How does an antibody hold a surface where charged side chains sit among nonpolar ones, spread over helices, strands and loops? Covering nonpolar atoms is usually favorable, but taking water away from a charge is costly unless a partner replaces it. That is the problem posed by this site on a VOC domain-containing protein from a mine drainage metagenome.

The target sequence: MNATSAMTLTRLVLGVSDIEISERFYRDVLGLPTQRSGDTVTVRWPAFTLELHERPPSDRGKFSFGFQVGAAADVDLWAQRLRAARADIVSGPATHGSSRSLFCVDPDNYEIEIFFAG

The starting antibody Fv: VH: EVKLDETGGGLVQPGRPMKLSCVASGFLEDLRQTNWVRQSPEKGLEWVAQITAESHNGETYYSDSVKGRFTISRDDSKSSVYLQMNNLRVEDMGIYYCTGLKGDFMYWGQGTSVTVSS VL: DVVMTQTPLSLPVSLGDQASISCRSSQSFSGPFFIRLFRWYLQKPGQSPKVLIYKVSKRASGVPDRFSGSGSGTDFTLKISRVEAEDLGVYFCSQSYDHTYTFGGGTKLEIK

All structures here are computed, and every binding outcome is a prediction drawn from them, not a measurement. Numbering is sequential along each chain and follows no antibody scheme. Binder residues are marked heavy or light, and all others belong to the target. Each candidate is built on, and compared with, the best design so far, called the template.

In the first template, heavy Glu29 and heavy Arg32 form salt bridges with target Lys62 and Glu111, respectively. Heavy His56 lies against Ser91 and Phe103, CDR-H3 hydrogen-bonds to Asn109, and light Phe33 rests on the helical residues Phe25 and Val29.

Should heavy Gly103→Leu count as a gain-of-binding edit? No, its predicted effect is neutral, and the template stays. This CDR-H3 position trades a backbone hydrogen bond to Asn109 for packing against the same residue. Together with new light-chain contacts, that packing may just repay the lost bond.

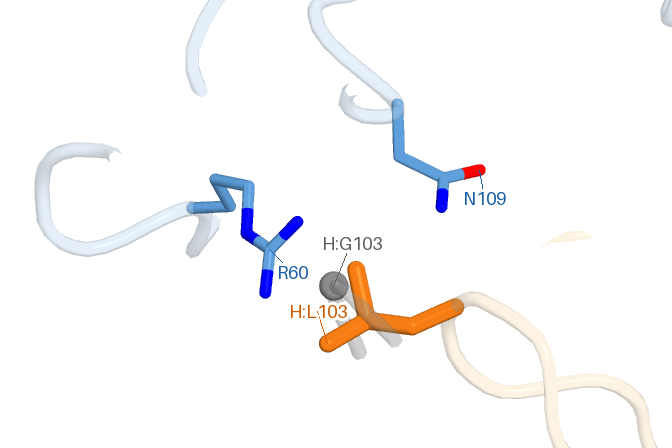
Heavy Gly103→Leu is shown with the old residue in gray, the new one in orange, and target Arg60 and Asn109 in blue. The close-ups each come from a single predicted structure, whose polar contacts are dashed; the text counts only contacts that most of the models share.

Is heavy Asn57→Phe with light Tyr97→Phe bad news for binding? No, it is good news: predicted binding rises, and this candidate becomes the template. In CDR-H2, heavy Asn57 only grazes the target, whereas phenylalanine lies against His96 and Phe103. In CDR-L3, light Phe97 meets Arg83 and Arg86, where tyrosine has no lasting contact. Both rings plausibly bury more surface, so neither earns sole credit.

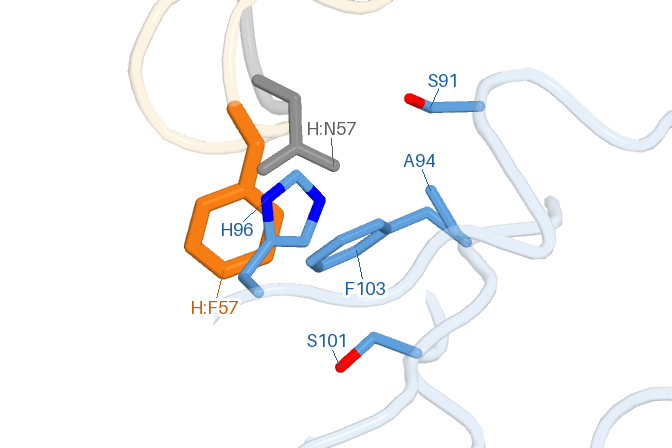
Heavy Asn57→Phe appears with target Ser91, Ala94, His96 and Phe103.

Is binding preserved, improved or reduced after heavy Arg32→Ser and heavy Asp104→Gly? It is predicted to be greatly reduced, and both edits are dropped. In the template, heavy Arg32 of CDR-H1 leans on Val90 and hydrogen-bonds to Asn109, which heavy Asp104 only brushes. The candidate cannot be placed reliably on the target, so blaming the loss of arginine's reach remains a guess.

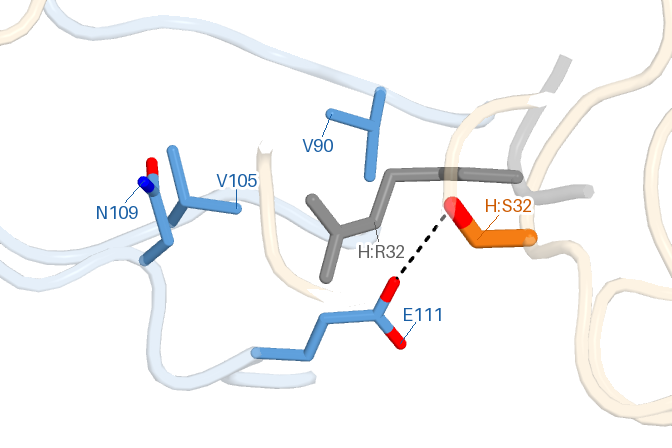
Heavy Arg32→Ser is drawn with target Val90, Val105, Asn109 and Glu111.

Is it true that light Pro32→Ile leaves binding unaffected? No, modelled binding drops, so proline stays. The contact made by this CDR-L1 residue moves from Ile21 to Arg24, while heavy Thr52 and heavy His56 lose hydrogen bonds to Ser91. Proline's rigid ring may hold a loop shape that helps seat both chains.

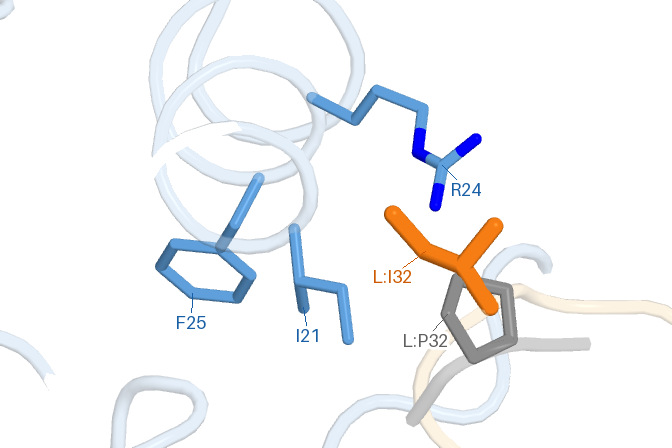
Light Pro32→Ile is shown beside target Ile21, Arg24 and Phe25.

If heavy Arg32→Glu and heavy Phe57→Val go in, is the complex more or less stable? It is computed to be far less stable, and the template stands. No trustworthy arrangement emerges from which to read new contacts. Glutamate might be repelled by nearby Glu111, and valine might be too short to reach His96 and Phe103, but the effects cannot be separated.

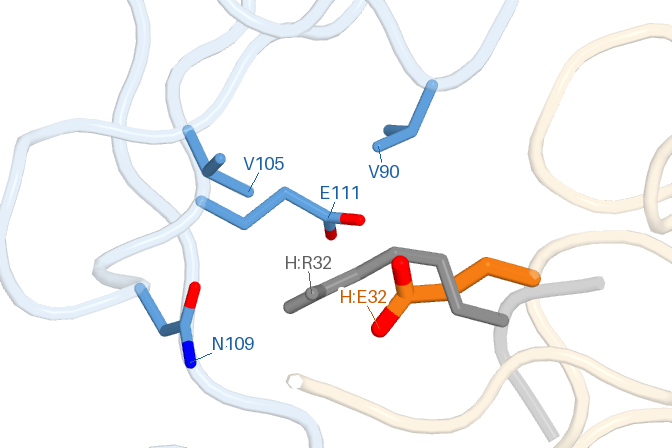
Heavy Arg32→Glu appears with target Val90, Val105, Asn109 and Glu111.

Will heavy Ser55→Tyr let the binder engage more strongly? No, it is expected to engage about as strongly, and the edit is set aside. In CDR-H2, serine's hydrogen bond to Lys62 gives way to tyrosine lying against that lysine. The exchange seems roughly even, despite added polar contacts elsewhere.

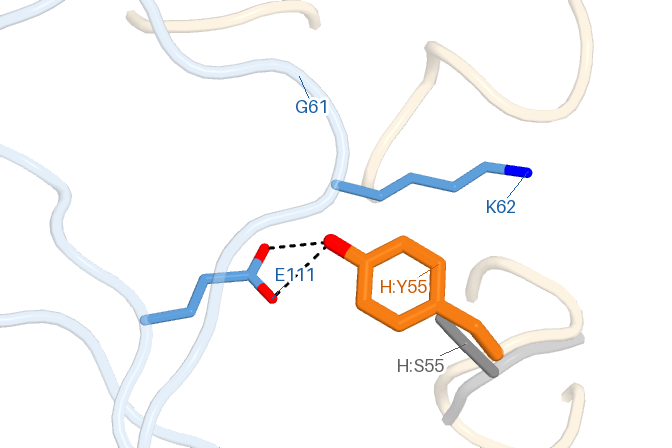
Heavy Ser55→Tyr is drawn with target Gly61, Lys62 and Glu111.

Should heavy Ser55→Arg be considered a gain-of-binding edit? Yes, it gains predicted binding and joins the template. The hydrogen bond to Lys62 is replaced by a salt bridge to Glu111. A long, positive side chain suits this acidic strand residue, apparently enough to outweigh the loss of the bridge between heavy Glu29 and Lys62.

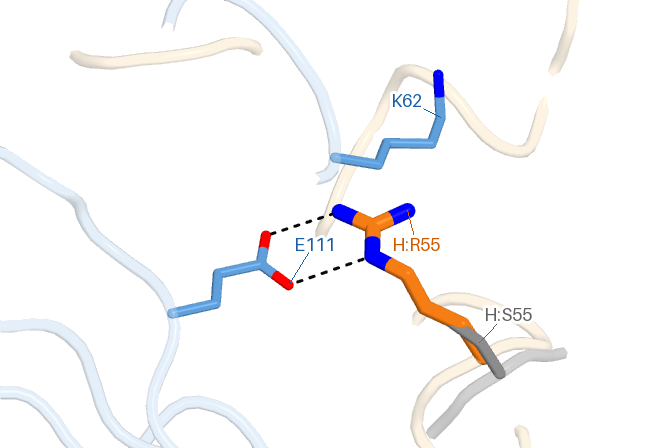
Heavy Ser55→Arg is shown with target Lys62 and Glu111.

Does light Ser28→Met spell trouble for binding? No, the prediction is neutral, and serine is retained. Serine in this CDR-L1 position scarcely reaches Arg86, while methionine hydrogen-bonds to it through the backbone. The larger side chain itself finds no partner, which may be why it adds nothing.

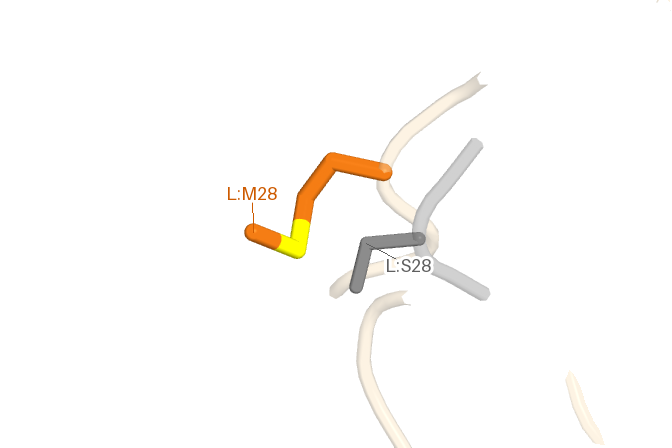
Light Ser28→Met appears with no target residue near enough to draw.

Do light Ser28→Asp and light Phe33→His preserve, improve or reduce binding? They reduce it in the model, and neither is kept. Aspartate, like serine, only skims Arg86. Light Phe33 in the template nestles among Ile21, Arg24, Phe25, Val29 and Pro107, but histidine keeps just Phe25 and Val29. A more polar ring probably suits this largely nonpolar patch less well, though the aspartate may also contribute.

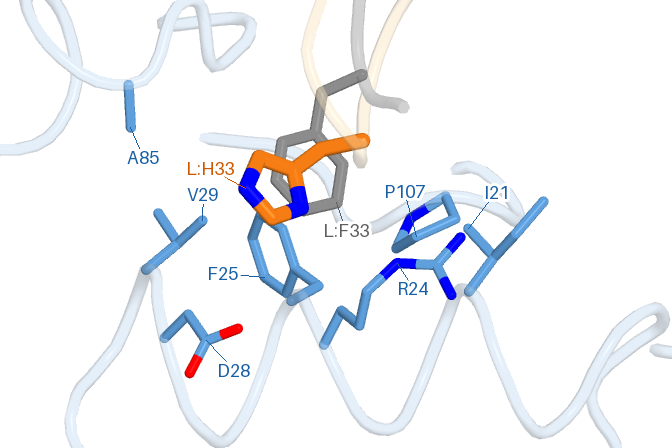
Light Phe33→His is drawn with target Ile21, Arg24, Phe25, Val29 and Pro107.

Is it true that heavy Arg55→Ala makes no difference to binding? No, computed binding falls, so arginine remains. Alanine gives up the Glu111 salt bridge and makes only glancing contact with Phe103. Since serine and tyrosine also trail arginine, the charge pair is the likely advantage here.

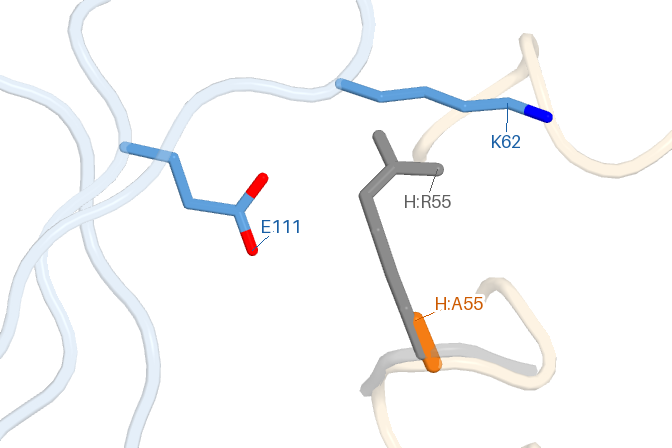
Heavy Arg55→Ala appears beside target Lys62 and Glu111.

With light Phe97→Val in the binder, is the complex more or less stable? It is predicted to be about equally stable, and the template is unchanged. Valine loses the ring's packing on Arg83 and Arg86, but light Gln27, light Ser28 and light Phe34 all pick up contacts with Arg86. These may compensate, making the ring dispensable.

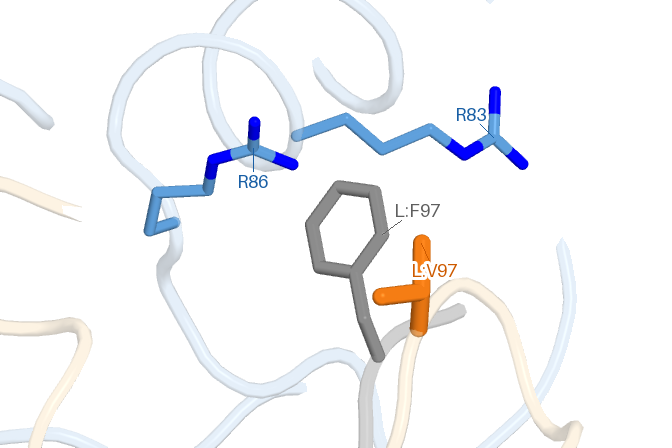
Light Phe97→Val is shown with target Arg83 and Arg86.

Will light Phe33→Asn with light Phe34→Asp give a stronger hold on the target? No, the modelled hold is far weaker, and the pair is discarded. Light Asp34 gains a salt bridge to Arg86, which phenylalanine hardly reaches, but light Asn33 retains only Phe25 from the nonpolar patch. The new charge pair apparently cannot repay the lost burial.

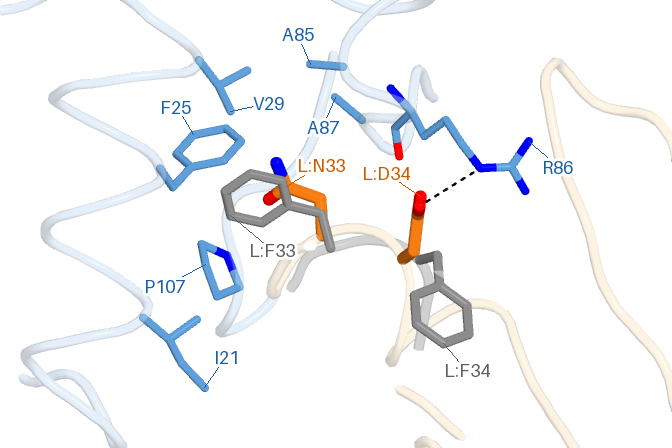
Light Phe33→Asn and light Phe34→Asp appear with target Ile21, Phe25, Val29, Arg86 and Pro107.

Should heavy Gly103→Leu with light Ser30→Glu count as a gain-of-binding candidate? Yes, it is predicted to gain binding, and both edits carry forward. Glycine by now barely meets Asn109, whereas leucine lies against both Asn109 and Arg60. Light Glu30 in CDR-L1 brushes Arg86, where serine has no stable contact, and may add some electrostatic attraction. Leucine alone is neutral on the first template, so the gain could reflect the glutamate, the changed surroundings or both.

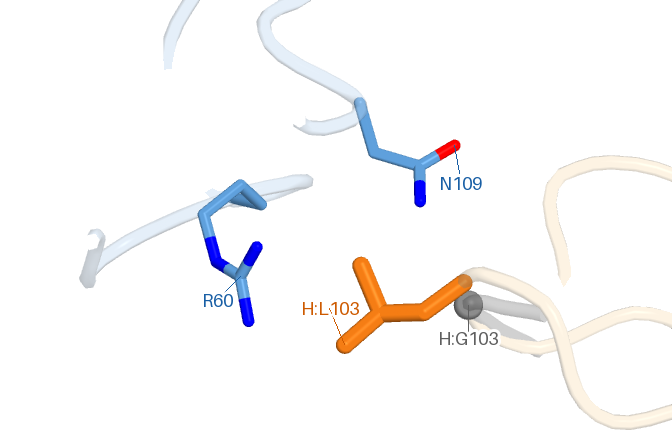
Heavy Gly103→Leu is drawn beside target Arg60 and Asn109.

Are heavy Thr52→Asp and light Phe33→Asp bad news for binding? Yes, predicted binding suffers badly, and the template stays. Heavy Asp52 in CDR-H2 keeps threonine's packing and hydrogen bond with Ser91, but light Asp33 loses the helical residues and touches only Pro107. Putting a charge at the nonpolar patch is the likelier cause, although it is not tested alone.

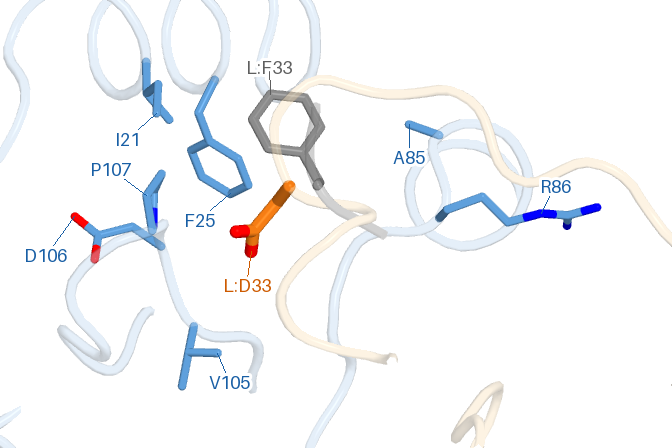
Light Phe33→Asp is shown with target Ile21, Phe25, Asp106 and Pro107.

Is binding preserved, improved or reduced following heavy Phe57→Lys? It is preserved in the model, and the edit is not adopted. Lysine lies against His96 and Phe103 just as phenylalanine does. Its long hydrocarbon stem can evidently stand in for the ring, suggesting that reach matters more here than aromaticity.

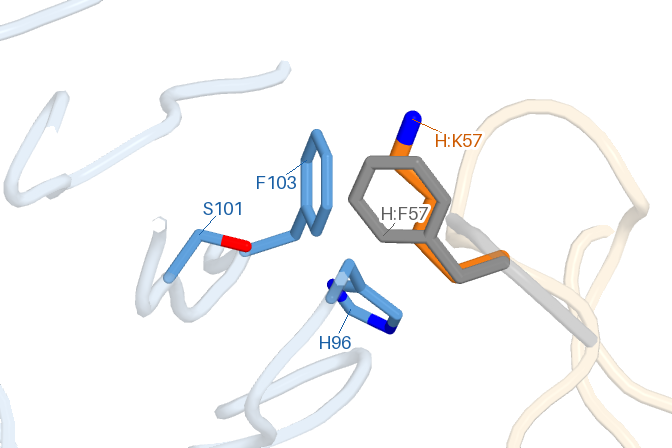
Heavy Phe57→Lys appears with target His96, Ser101 and Phe103.

Is it true that heavy Arg32→Lys with heavy Phe57→Tyr leaves binding unaffected? No, predicted binding rises, and this candidate becomes the template. Lysine keeps the Val90 contact, gives up arginine's Val105 contact and its current salt bridge to Asp88, and hydrogen-bonds to Asn109. Tyrosine still covers His96 and Phe103, while heavy Gln33 gains a hydrogen bond to the Val90 backbone. These mixed changes do not clearly explain the gain or assign it to either edit.

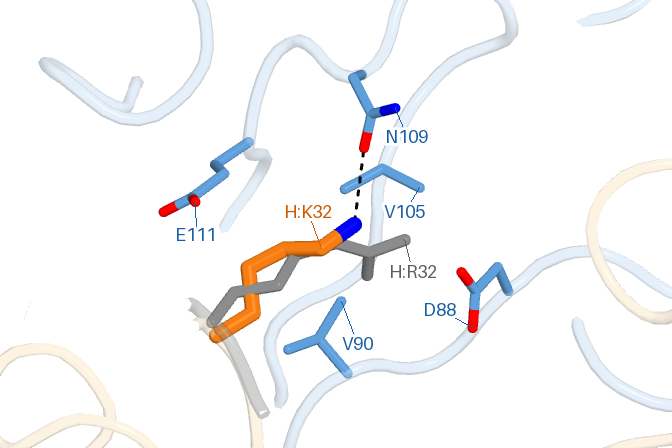
Heavy Arg32→Lys is drawn with target Asp88, Val90, Val105, Asn109 and Glu111.

That candidate is the best overall, with predicted binding far above the start. It carries heavy Arg32→Lys, heavy Ser55→Arg, heavy Asn57→Tyr, heavy Gly103→Leu, light Ser30→Glu and light Tyr97→Phe.

Its sequence: VH: EVKLDETGGGLVQPGRPMKLSCVASGFLEDLKQTNWVRQSPEKGLEWVAQITAERHYGETYYSDSVKGRFTISRDDSKSSVYLQMNNLRVEDMGIYYCTGLKLDFMYWGQGTSVTVSS VL: DVVMTQTPLSLPVSLGDQASISCRSSQSFEGPFFIRLFRWYLQKPGQSPKVLIYKVSKRASGVPDRFSGSGSGTDFTLKISRVEAEDLGVYFCSQSFDHTYTFGGGTKLEIK

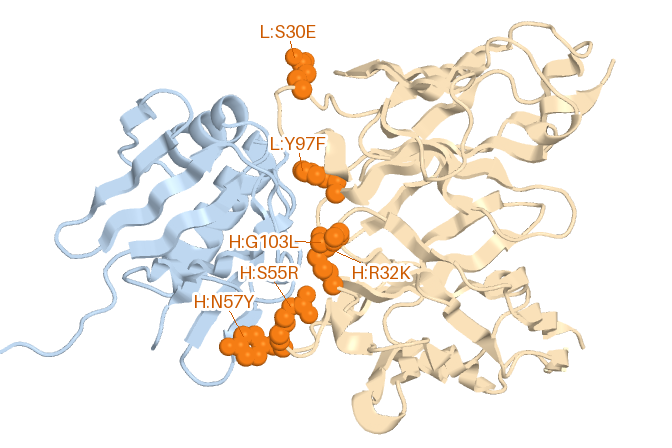
The final complex shows the target in pale blue and the binder in pale orange, with side chains that differ from the start as orange spheres.

The predictions favor a binder that covers the target's nonpolar patches and pairs charges selectively. On the light chain, they favor phenylalanine at 33, against Ile21, Phe25, Val29 and Pro107, with proline beside it at 32. Light positions 28 and 97, near Arg86, are more forgiving.

On the heavy chain, they favor arginine at 55 to pair with Glu111, a long or aromatic side chain at 57 to cover His96 and Phe103, and a long, positive one at 32 beside Val90. Heavy Leu103 fits against Arg60 and Asn109, while heavy Thr52 and heavy His56 hold Ser91 through hydrogen bonds.

They disfavor trimming heavy 55 to alanine and replacing light Pro32 with isoleucine. On the evidence of paired edits, they also disfavor a small or acidic residue at heavy 32 and a polar or charged one at light 33, even when a new salt bridge forms next door.